How can one antibody surface suit aromatic rings, exposed backbone and charges of both signs? That is the problem at this site on a bacterial nitroreductase/quinone reductase family protein. All structures and outcomes here come from computation, not experiment.

Target: MSAEPKYLYLITTGRRSGRPRRIEIWFTRHDGRYYLVAEHGSKAQWVQNLLADPAVRVRVGSRRFRGLARVVDRRGERSLVGVIRKLSEAKYGWGDGLVVEITPPRRAHPAR

Starting antibody Fv: VH: QVQLVQSGAEVKKPGSSVKVSCKASGGTKYSYDISWVRQAPGQGLEYLGEVMVHNGATNYNKKFKGRVTITADKSTSTAYMELSSLRSEDTAVYYCARDGTTPDNPGNIFEYWGQGTMVTVSS VL: DVVMTQSPLSLPVTLGQPASISCRSSQSFDDFDSPFKLNWFQQRPGQSPRRLIYKVSNRDSGVPDRFSGSGSGTDFTLKISRVEAEDVGVYYCMQTTELPATFGQGTKLEIK

Here is the predicted structure of the unmutated complex.
């Protein structure tokens, strides 16, 4: 039996409004980082938001943190893209999209 | 179109187990959850747990504490709920439900429901 | 567990009149914990439940526009603008923001 969280909650800053934008999304973990796969690529509003401001807030299970988001270079990081797509395929049955990496703080902040 | 078809009604003795099946048709290219909910006669709805069909990952309501086992067979698109150590208060209609989740919008829970399976526990 | 409390539990309504059902959660939700998956279900006599509203305010396909959902924080409402005979049944709210998923007690709507 698994207690692994099914979804990650991401808050980006709206690039036009400046207001927080929250989404619920599929995710995988790899090498201490969190990965999202955007079905609609850079056309997705949440992707556009993090391109404009890479500072994001994340909740996954009981963990909350501020992190930095980036789009993984499809050509220059083929190995990483391949690993993440396979992980997403194994977890959710799909992984064919734009890979986004979220890097948490080096150590989780214990309070607030 | 999505349909969920459950196995037929069952009459069981206290202390035994029951296993209810739920076959989903009208597929999707994405992983989906099958959740289980029950309704005792004249009572409200109570969540039992769920399984992610693609990978077998489960979540259970702690109230049932090891009496519920939920499994899935991806090849037949069928989920199973087994309730052990049956008591008379387990008499209920048992429903399965499926979500319509997509990668960027997974919050589409309990969109499709099965017809229900009456389980009667009596001596 | 998050307790969902419905009010009223019994709702006799004259045909053509509005009806309103309240659902209150035992926990306050913040930006991450807002119930994306606060749902409303209708169970007609002798039938399986049917989802009417998902993510607070989104009407399912095929649900008449006389049904609407609203709310935030701990307080949520299902409204029926003009009750019809086919609306008889029990209505449930449900949250899945926190596991386990929990339902309200149900509101029995009757034509008086």
């Amino acid at each position: 039996m698994s207690a692994e969280p099914k979804y990650l909650y991401l808050i980006t800053t709206g690039r036009r409004s400046g207001r927080p934008r929250r989404i619920e999304i599929w995710f995988t973990r790899h090498d201490g980082r969190y990965y999202l796969v955007a079905e609609h690529g850079s056309k997705a509003q949440w992707v556009q938001n993090l391109l404009a401001d890479p500072a994001v807030r994340v909740r996954v299970g009981s963990r909350r943190f501020r992190g930095l988001a980036r789009v993984v270079d499809r050509r220059g990081e083929r190995s990483l893209v391949g690993v993440i797509r396979k992980l997403s395929e194994a977890k959710y049955g799909w992984g064919d999209g734009l890979v986004v990496e979220i890097t948490p703080p080096r150590r989780a902040h214990p309070a607030r | 179109q999505v349909q969920l078809v459950q196995s037929g009604a069952e009459v069981k003795k206290p202390g035994s187990s029951v296993k209810v099946s739920c076959k989903a048709s009208g597929g999707t290219k994405y992983s989906y959850d099958i959740s289980w909910v029950r309704q005792a006669p004249g009572q409200g709805l109570e969540y039992l747990g769920e399984v992610m069909v693609h990978n077998g990952a489960t979540n259970y309501n702690k109230k049932f504490k090891g009496r519920v086992t939920i499994t899935a067979d991806k090849s037949t698109s069928t989920a199973y709920m087994e309730l052990s150590s049956l008591r008379s208060e387990d008499t209920a209609v048992y429903y399965c439900a499926r979500d319509g989740t997509t990668p960027d919008n997974p919050g589409n829970i309990f969109e499709y429901w099965g017809q229900g399976t009456m389980v009667t526990v009596s001596s | 567990d998050v307790v969902m409390t419905q009010s009223p539990l019994s709702l006799p309504v004259t045909l053509g009149q509005p009806a309103s059902i309240s659902c209150r959660s035992s926990q306050s939700f913040d930006d991450f914990d807002s119930p994306f998956k606060l749902n409303w279900f209708q169970q007609r006599p002798g039938q399986s439940p049917r989802r009417l509203i998902y993510k607070v305010s989104n009407r399912d396909s095929g649900v008449p526009d006389r049904f609407s959902g609203s709310g935030s924080g701990t307080d949520f409402t299902l409204k029926i603008s003009r009750v019809e005979a086919e609306d008889v049944g029990v209505y449930y709210c449900m949250q899945t923001t926190e596991l386990p998923a929990t339902f309200g007690q149900g509101t029995k709507l009757e034509i008086k």

Numbering runs sequentially along each chain, and residues without a heavy-chain or light-chain label are the target's. Each mutant is compared with the parent, the best design so far.

## Mutant 1

In which direction do heavy-chain Y to L at position 30, T to Q at 101 and T to I at 102, plus light-chain F to L at 32, push binding?

Prediction: Downward. In the parent, heavy-chain Y30 lies against W26 and W94 and hydrogen-bonds to E39, while light-chain F32 covers I11 and R57. Losing these rings may hurt, but the mutant cannot be placed reliably.

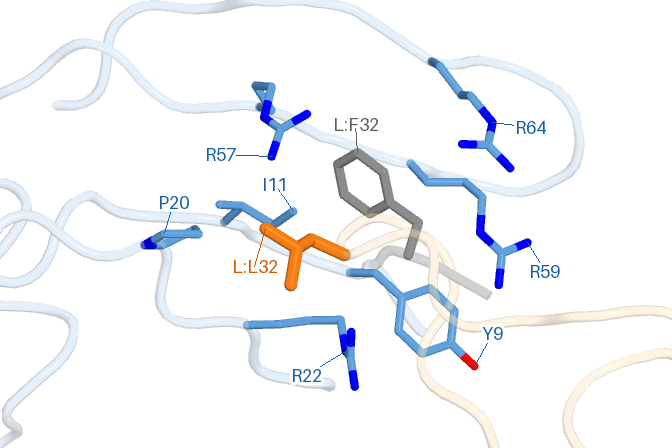
Light-chain F to L at 32, overlaid on the parent's pose near I11 and R57, with the old side chain gray, the new orange and target residues blue. Throughout, dashed lines are the polar contacts of just the one model drawn; the description keeps to bonds found in a majority of the models.

## Mutant 2

Do heavy-chain D to S at position 104 and P to L at 106, plus light-chain D to N at 31 and S to R at 34, reduce affinity?

Prediction: No, it seems steady, and the parent stays. Heavy-chain S104 gains hydrogen bonds to E39 and H40, and heavy-chain L106 keeps proline's neighbours. Lost hydrogen bonds to R22 and W26 may offset the gains.

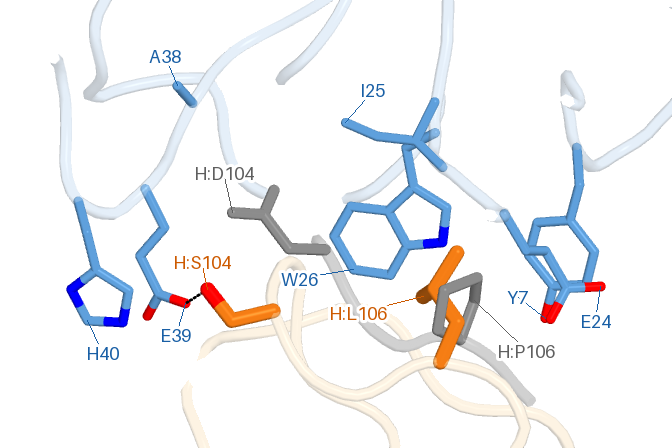
Heavy-chain P to L at 106 and D to S at 104, near W26, E39 and H40.

## Mutant 3

What would you expect from heavy-chain Y to G at position 30, D to M at 99, P to T at 103 and N to S at 105?

Prediction: Weaker binding, likely. The pose is uncertain, but two rings that rested on W26 and W94, heavy-chain Y30 and P103, disappear together.

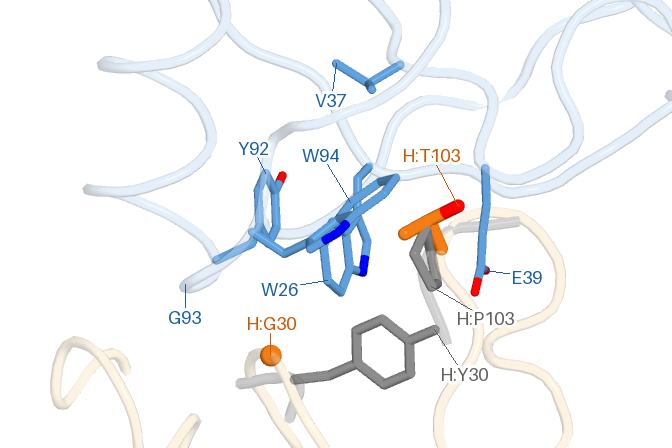
Heavy-chain P to T at 103 and Y to G at 30, near W26 and W94.

## Mutant 4

Are light-chain D to Q at position 30 and F to E at 36 likely to make the binder stickier?

Prediction: No, likely unchanged, so neither is kept. Neither position holds a lasting target contact before or after.

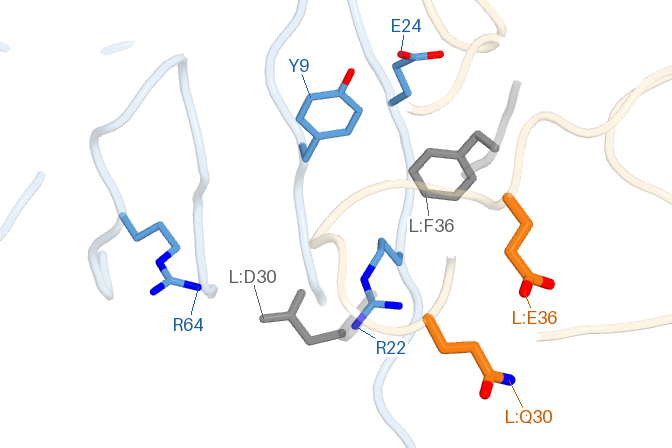
Light-chain F to E at 36 and D to Q at 30, with Y9 and R22.

## Mutant 5

Which way do heavy-chain D to G at position 33 and P to L at 106 push binding?

Prediction: Downward, with no dependable pose. Mutant 2 tolerates this leucine, so suspicion falls on glycine, which removes a salt bridge to K6 and may loosen the loop.

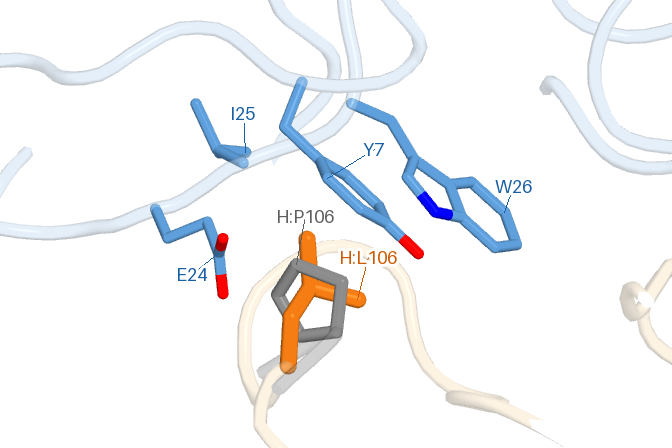
Heavy-chain P to L at 106, near Y7 and W26.

## Mutant 6

Do heavy-chain Y to I at position 30, S to D at 31, M to E at 52 and N to Y at 55 reduce affinity?

Prediction: Yes, it seems to fall sharply. Heavy-chain S31 and M52 both touch Y92 in the parent. Two acids may be costly to bury beside that ring, though the new arrangement is unresolved.

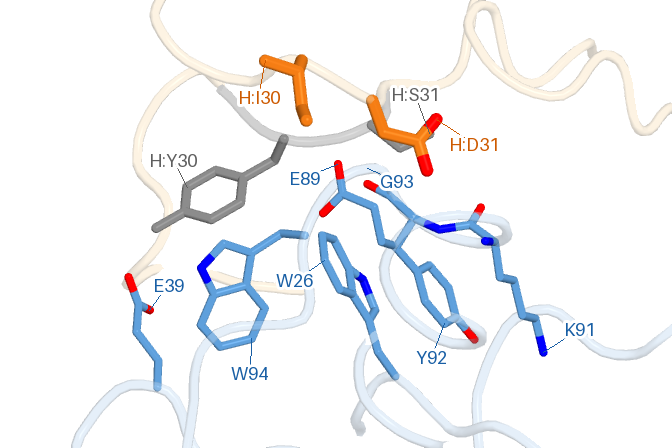
Heavy-chain Y to I at 30 and S to D at 31, overlaid on the parent's pose near Y92 and W94.

## Mutant 7

What should follow from heavy-chain D to T at position 104 and light-chain F to Y at 36?

Prediction: Roughly unchanged binding, and the parent stays. Threonine, like aspartate, only grazes E39 and H40, and neither aromatic ring engages the target.

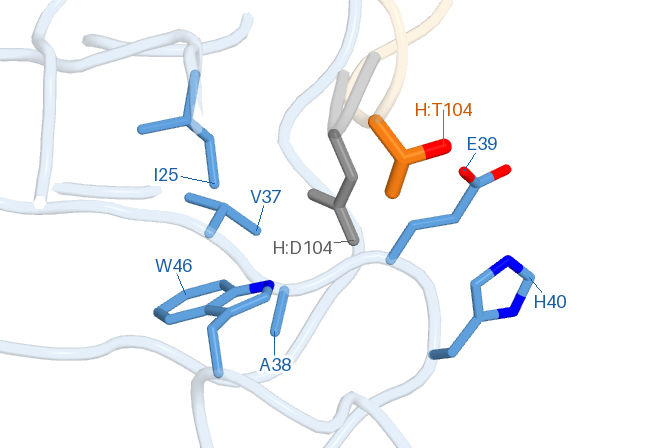
Heavy-chain D to T at 104, near E39 and H40.

## Mutant 8

Are heavy-chain Y to V at position 30 and H to S at 54, plus light-chain D to W at 30 and D to E at 31, likely to make the binder stickier?

Prediction: No, likely less sticky. No clear pose emerges. Valine cannot reproduce tyrosine's hydrogen bond to E39, and serine may be too short to replace histidine against Y92 and the E89 backbone.

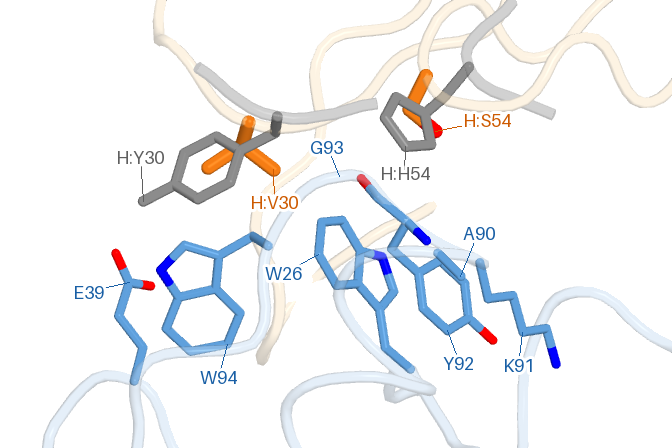
Heavy-chain H to S at 54 and Y to V at 30, near E39 and Y92.

## Mutant 9

In which direction do heavy-chain S to F at position 31, H to V at 54 and P to F at 106, plus light-chain F to Y at 32, push binding?

Prediction: Steeply downward. Bulky rings replace compact residues against Y92 and the E24 to W26 stretch. Crowding is plausible, but no trustworthy pose confirms it.

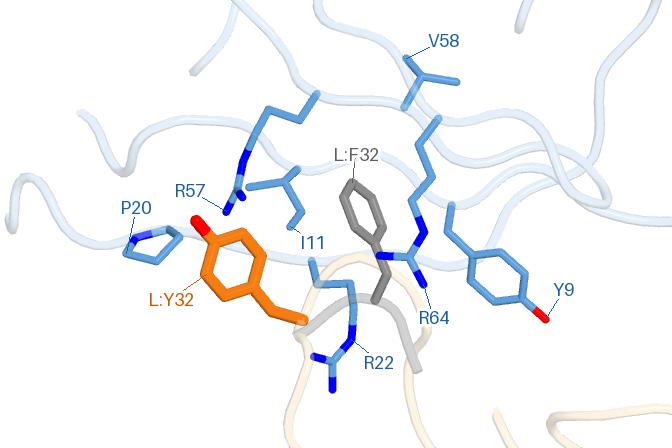
Light-chain F to Y at 32, overlaid on the parent's pose near I11 and R57.

## Mutant 10

Do heavy-chain A to S at position 57 and P to M at 103, plus light-chain F to Y at 32 and F to T at 36, reduce affinity?

Prediction: Yes, it seems to decrease. Heavy-chain P103 pairs its backbone with that of W26, and flexible methionine may hold this geometry less well. Four swaps and an uncertain pose leave the cause open.

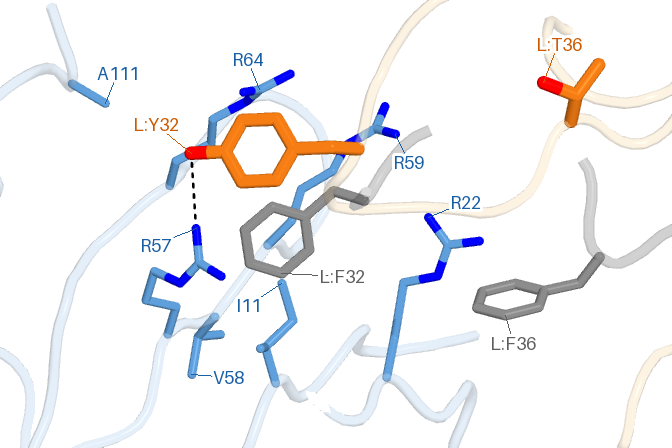
Light-chain F to Y at 32 and F to T at 36, with I11 and R57.

## Mutant 11

What would you expect from heavy-chain K to R at position 29, D to F at 99, T to L at 102 and P to M at 103?

Prediction: Roughly unchanged binding, so nothing is kept. Methionine gives up proline's hold on W26, E39 and W94. New contacts, including a hydrogen bond from heavy-chain D33 to Y7, may compensate.

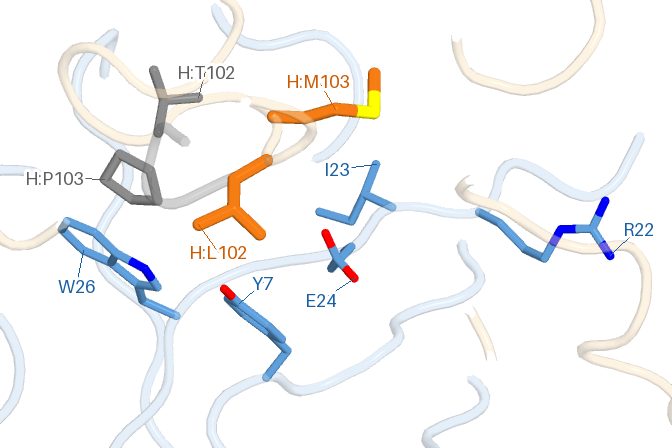
Heavy-chain P to M at 103 and T to L at 102 near E24 and W26, with the parent overlaid on the new pose.

## Mutant 12

Are heavy-chain M to F at position 52 and light-chain S to K at 34 likely to make the binder stickier?

Prediction: Yes, likely stickier, and this becomes the parent. Phenylalanine offers Y92 an aromatic partner, while lysine's long chain lies against R59. Either may help, despite heavy-chain S31 losing Y92 and heavy-chain E50 losing its salt bridge to K6.

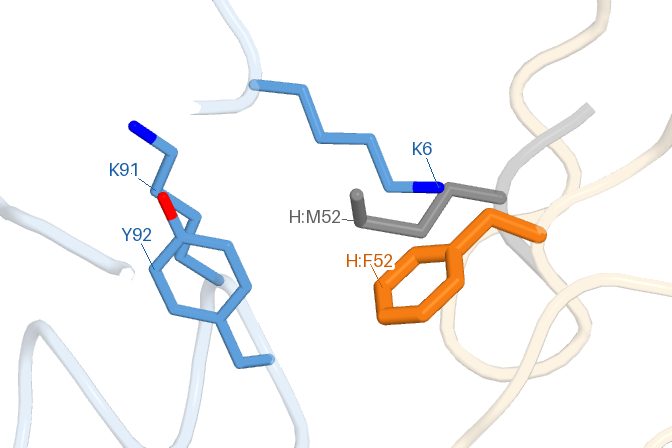
Heavy-chain M to F at 52, near K6 and Y92.

## Mutant 13

Which way do heavy-chain P to Q at position 103 and D to T at 104, plus light-chain K to S at 34 and L to G at 99, push binding?

Prediction: Far downward. Hydrogen bonds from heavy-chain P103 to W26 and heavy-chain D104 to W46 vanish. New ones to the V37 backbone and R59 apparently do not compensate.

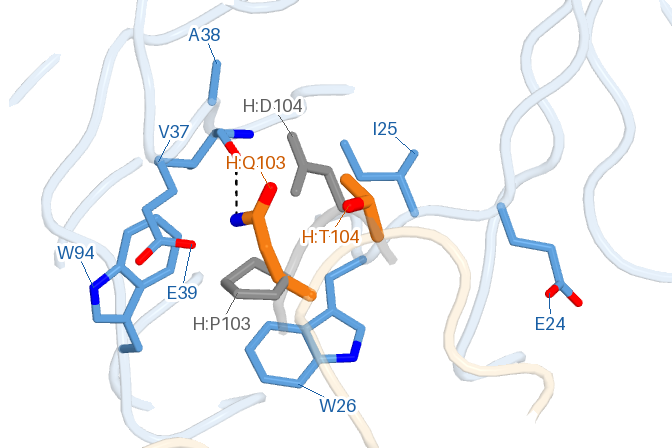
Heavy-chain P to Q at 103 and D to T at 104, near W26 and V37.

## Mutant 14

Do heavy-chain T to S at position 28, Y to R at 30, D to V at 33 and N to F at 55 reduce affinity?

Prediction: No, it seems to increase, and all four carry forward. Arginine retains the packing against W26 and W94 while forming a salt bridge to E39, suiting both rings and acid. Heavy-chain F55 covers K6, K91 and Y92, and heavy-chain S31 regains Y92. Together these probably outweigh losing aspartate's salt bridge to K6.

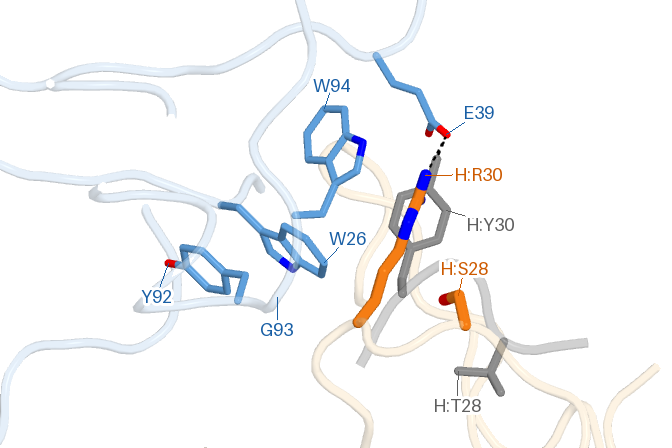
Heavy-chain Y to R at 30 and T to S at 28, with W26, E39 and W94.

## Mutant 15

What should follow from heavy-chain T to I at position 102 and P to M at 103?

Prediction: Much weaker binding, likely, with no reliable pose. Losing proline's fit against W26 and W94 is a plausible cause, but mutant 11 tolerates methionine, so the accompanying residues probably matter.

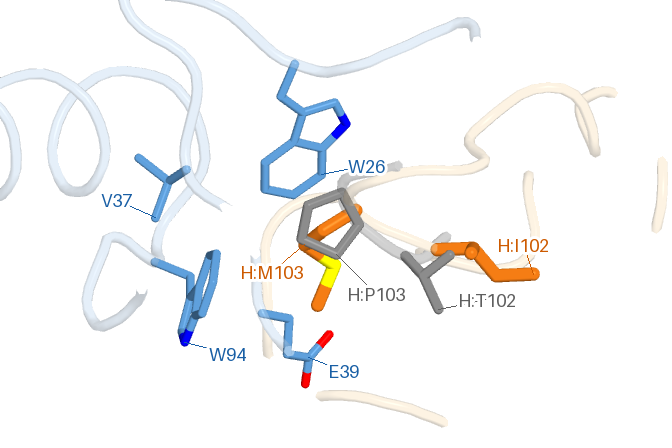
Heavy-chain P to M at 103 and T to I at 102, near W26 and W94.

## Mutant 16

Are heavy-chain A to E at position 57, D to N at 99 and T to V at 101, plus light-chain L to F at 99, likely to make the binder stickier?

Prediction: Yes, likely stickier, making this the parent. Heavy-chain E57 gives K6 an acidic partner again. The other swaps make no lasting contact but may help indirectly, as heavy-chain G107 gains a backbone hydrogen bond to E24 and light-chain P35 reaches I23.

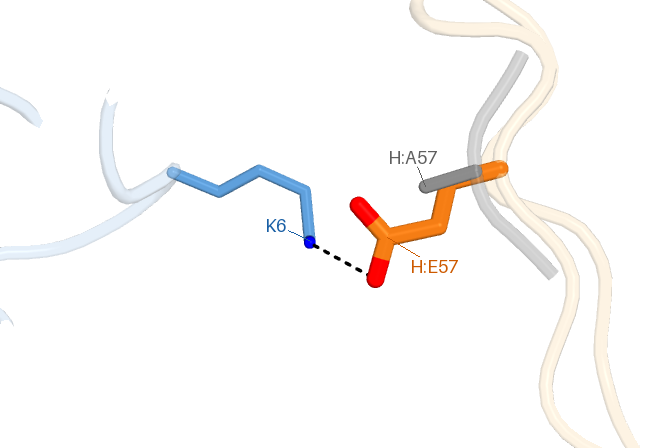
Heavy-chain A to E at 57, beside K6.

## Mutant 17

In which direction do heavy-chain S to M at position 31, H to S at 54 and D to R at 104, plus light-chain K to F at 34, push binding?

Prediction: Sharply downward. Heavy-chain R104 loses aspartate's hydrogen bond to W46, which an arginine side chain cannot accept. Heavy-chain S54 lets go of Y92 and light-chain F34 of Y9, so the damage may be shared.

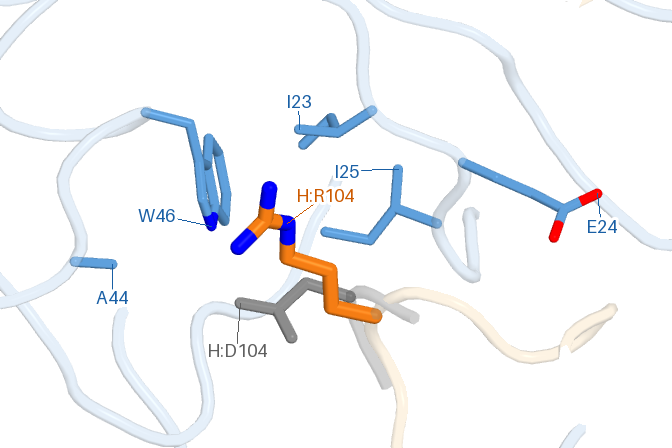
Heavy-chain D to R at 104, near I23 and W46.

## What does this target want?

The best design is mutant 16, which also carries the swaps of mutants 12 and 14 and is predicted to bind far better than the start.

Final sequence: VH: QVQLVQSGAEVKKPGSSVKVSCKASGGSKRSYVISWVRQAPGQGLEYLGEVFVHFGETNYNKKFKGRVTITADKSTSTAYMELSSLRSEDTAVYYCARNGVTPDNPGNIFEYWGQGTMVTVSS VL: DVVMTQSPLSLPVTLGQPASISCRSSQSFDDFDKPFKLNWFQQRPGQSPRRLIYKVSNRDSGVPDRFSGSGSGTDFTLKISRVEAEDVGVYYCMQTTEFPATFGQGTKLEIK

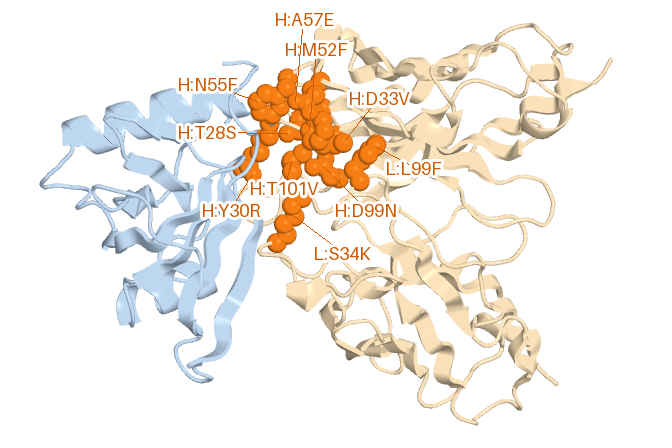
The final complex, with the target pale blue, the binder pale orange and changed side chains as orange spheres.

Around W26, W94 and E39, the predictions favor a flat, hydrogen-bonding side chain at heavy-chain 30, arginine in the best design, and proline at heavy-chain 103. Around Y92 and K6, they favor small heavy-chain S31, rings at heavy-chain 52, 54 and 55, and an acid at heavy-chain 57.

Heavy-chain D104 supplies an acceptor for W46, and heavy-chain P106 a nonpolar surface along E24 to W26. Light-chain D33 and K37 provide opposite charges for target R64 and E24, while light-chain K34 and P35 cover target Y9.

The predictions discourage glycine or aliphatic residues at heavy-chain 30, shrinking heavy-chain H54 and, in most settings, replacing heavy-chain P103. Because the swaps come in groups, each preference remains an inference.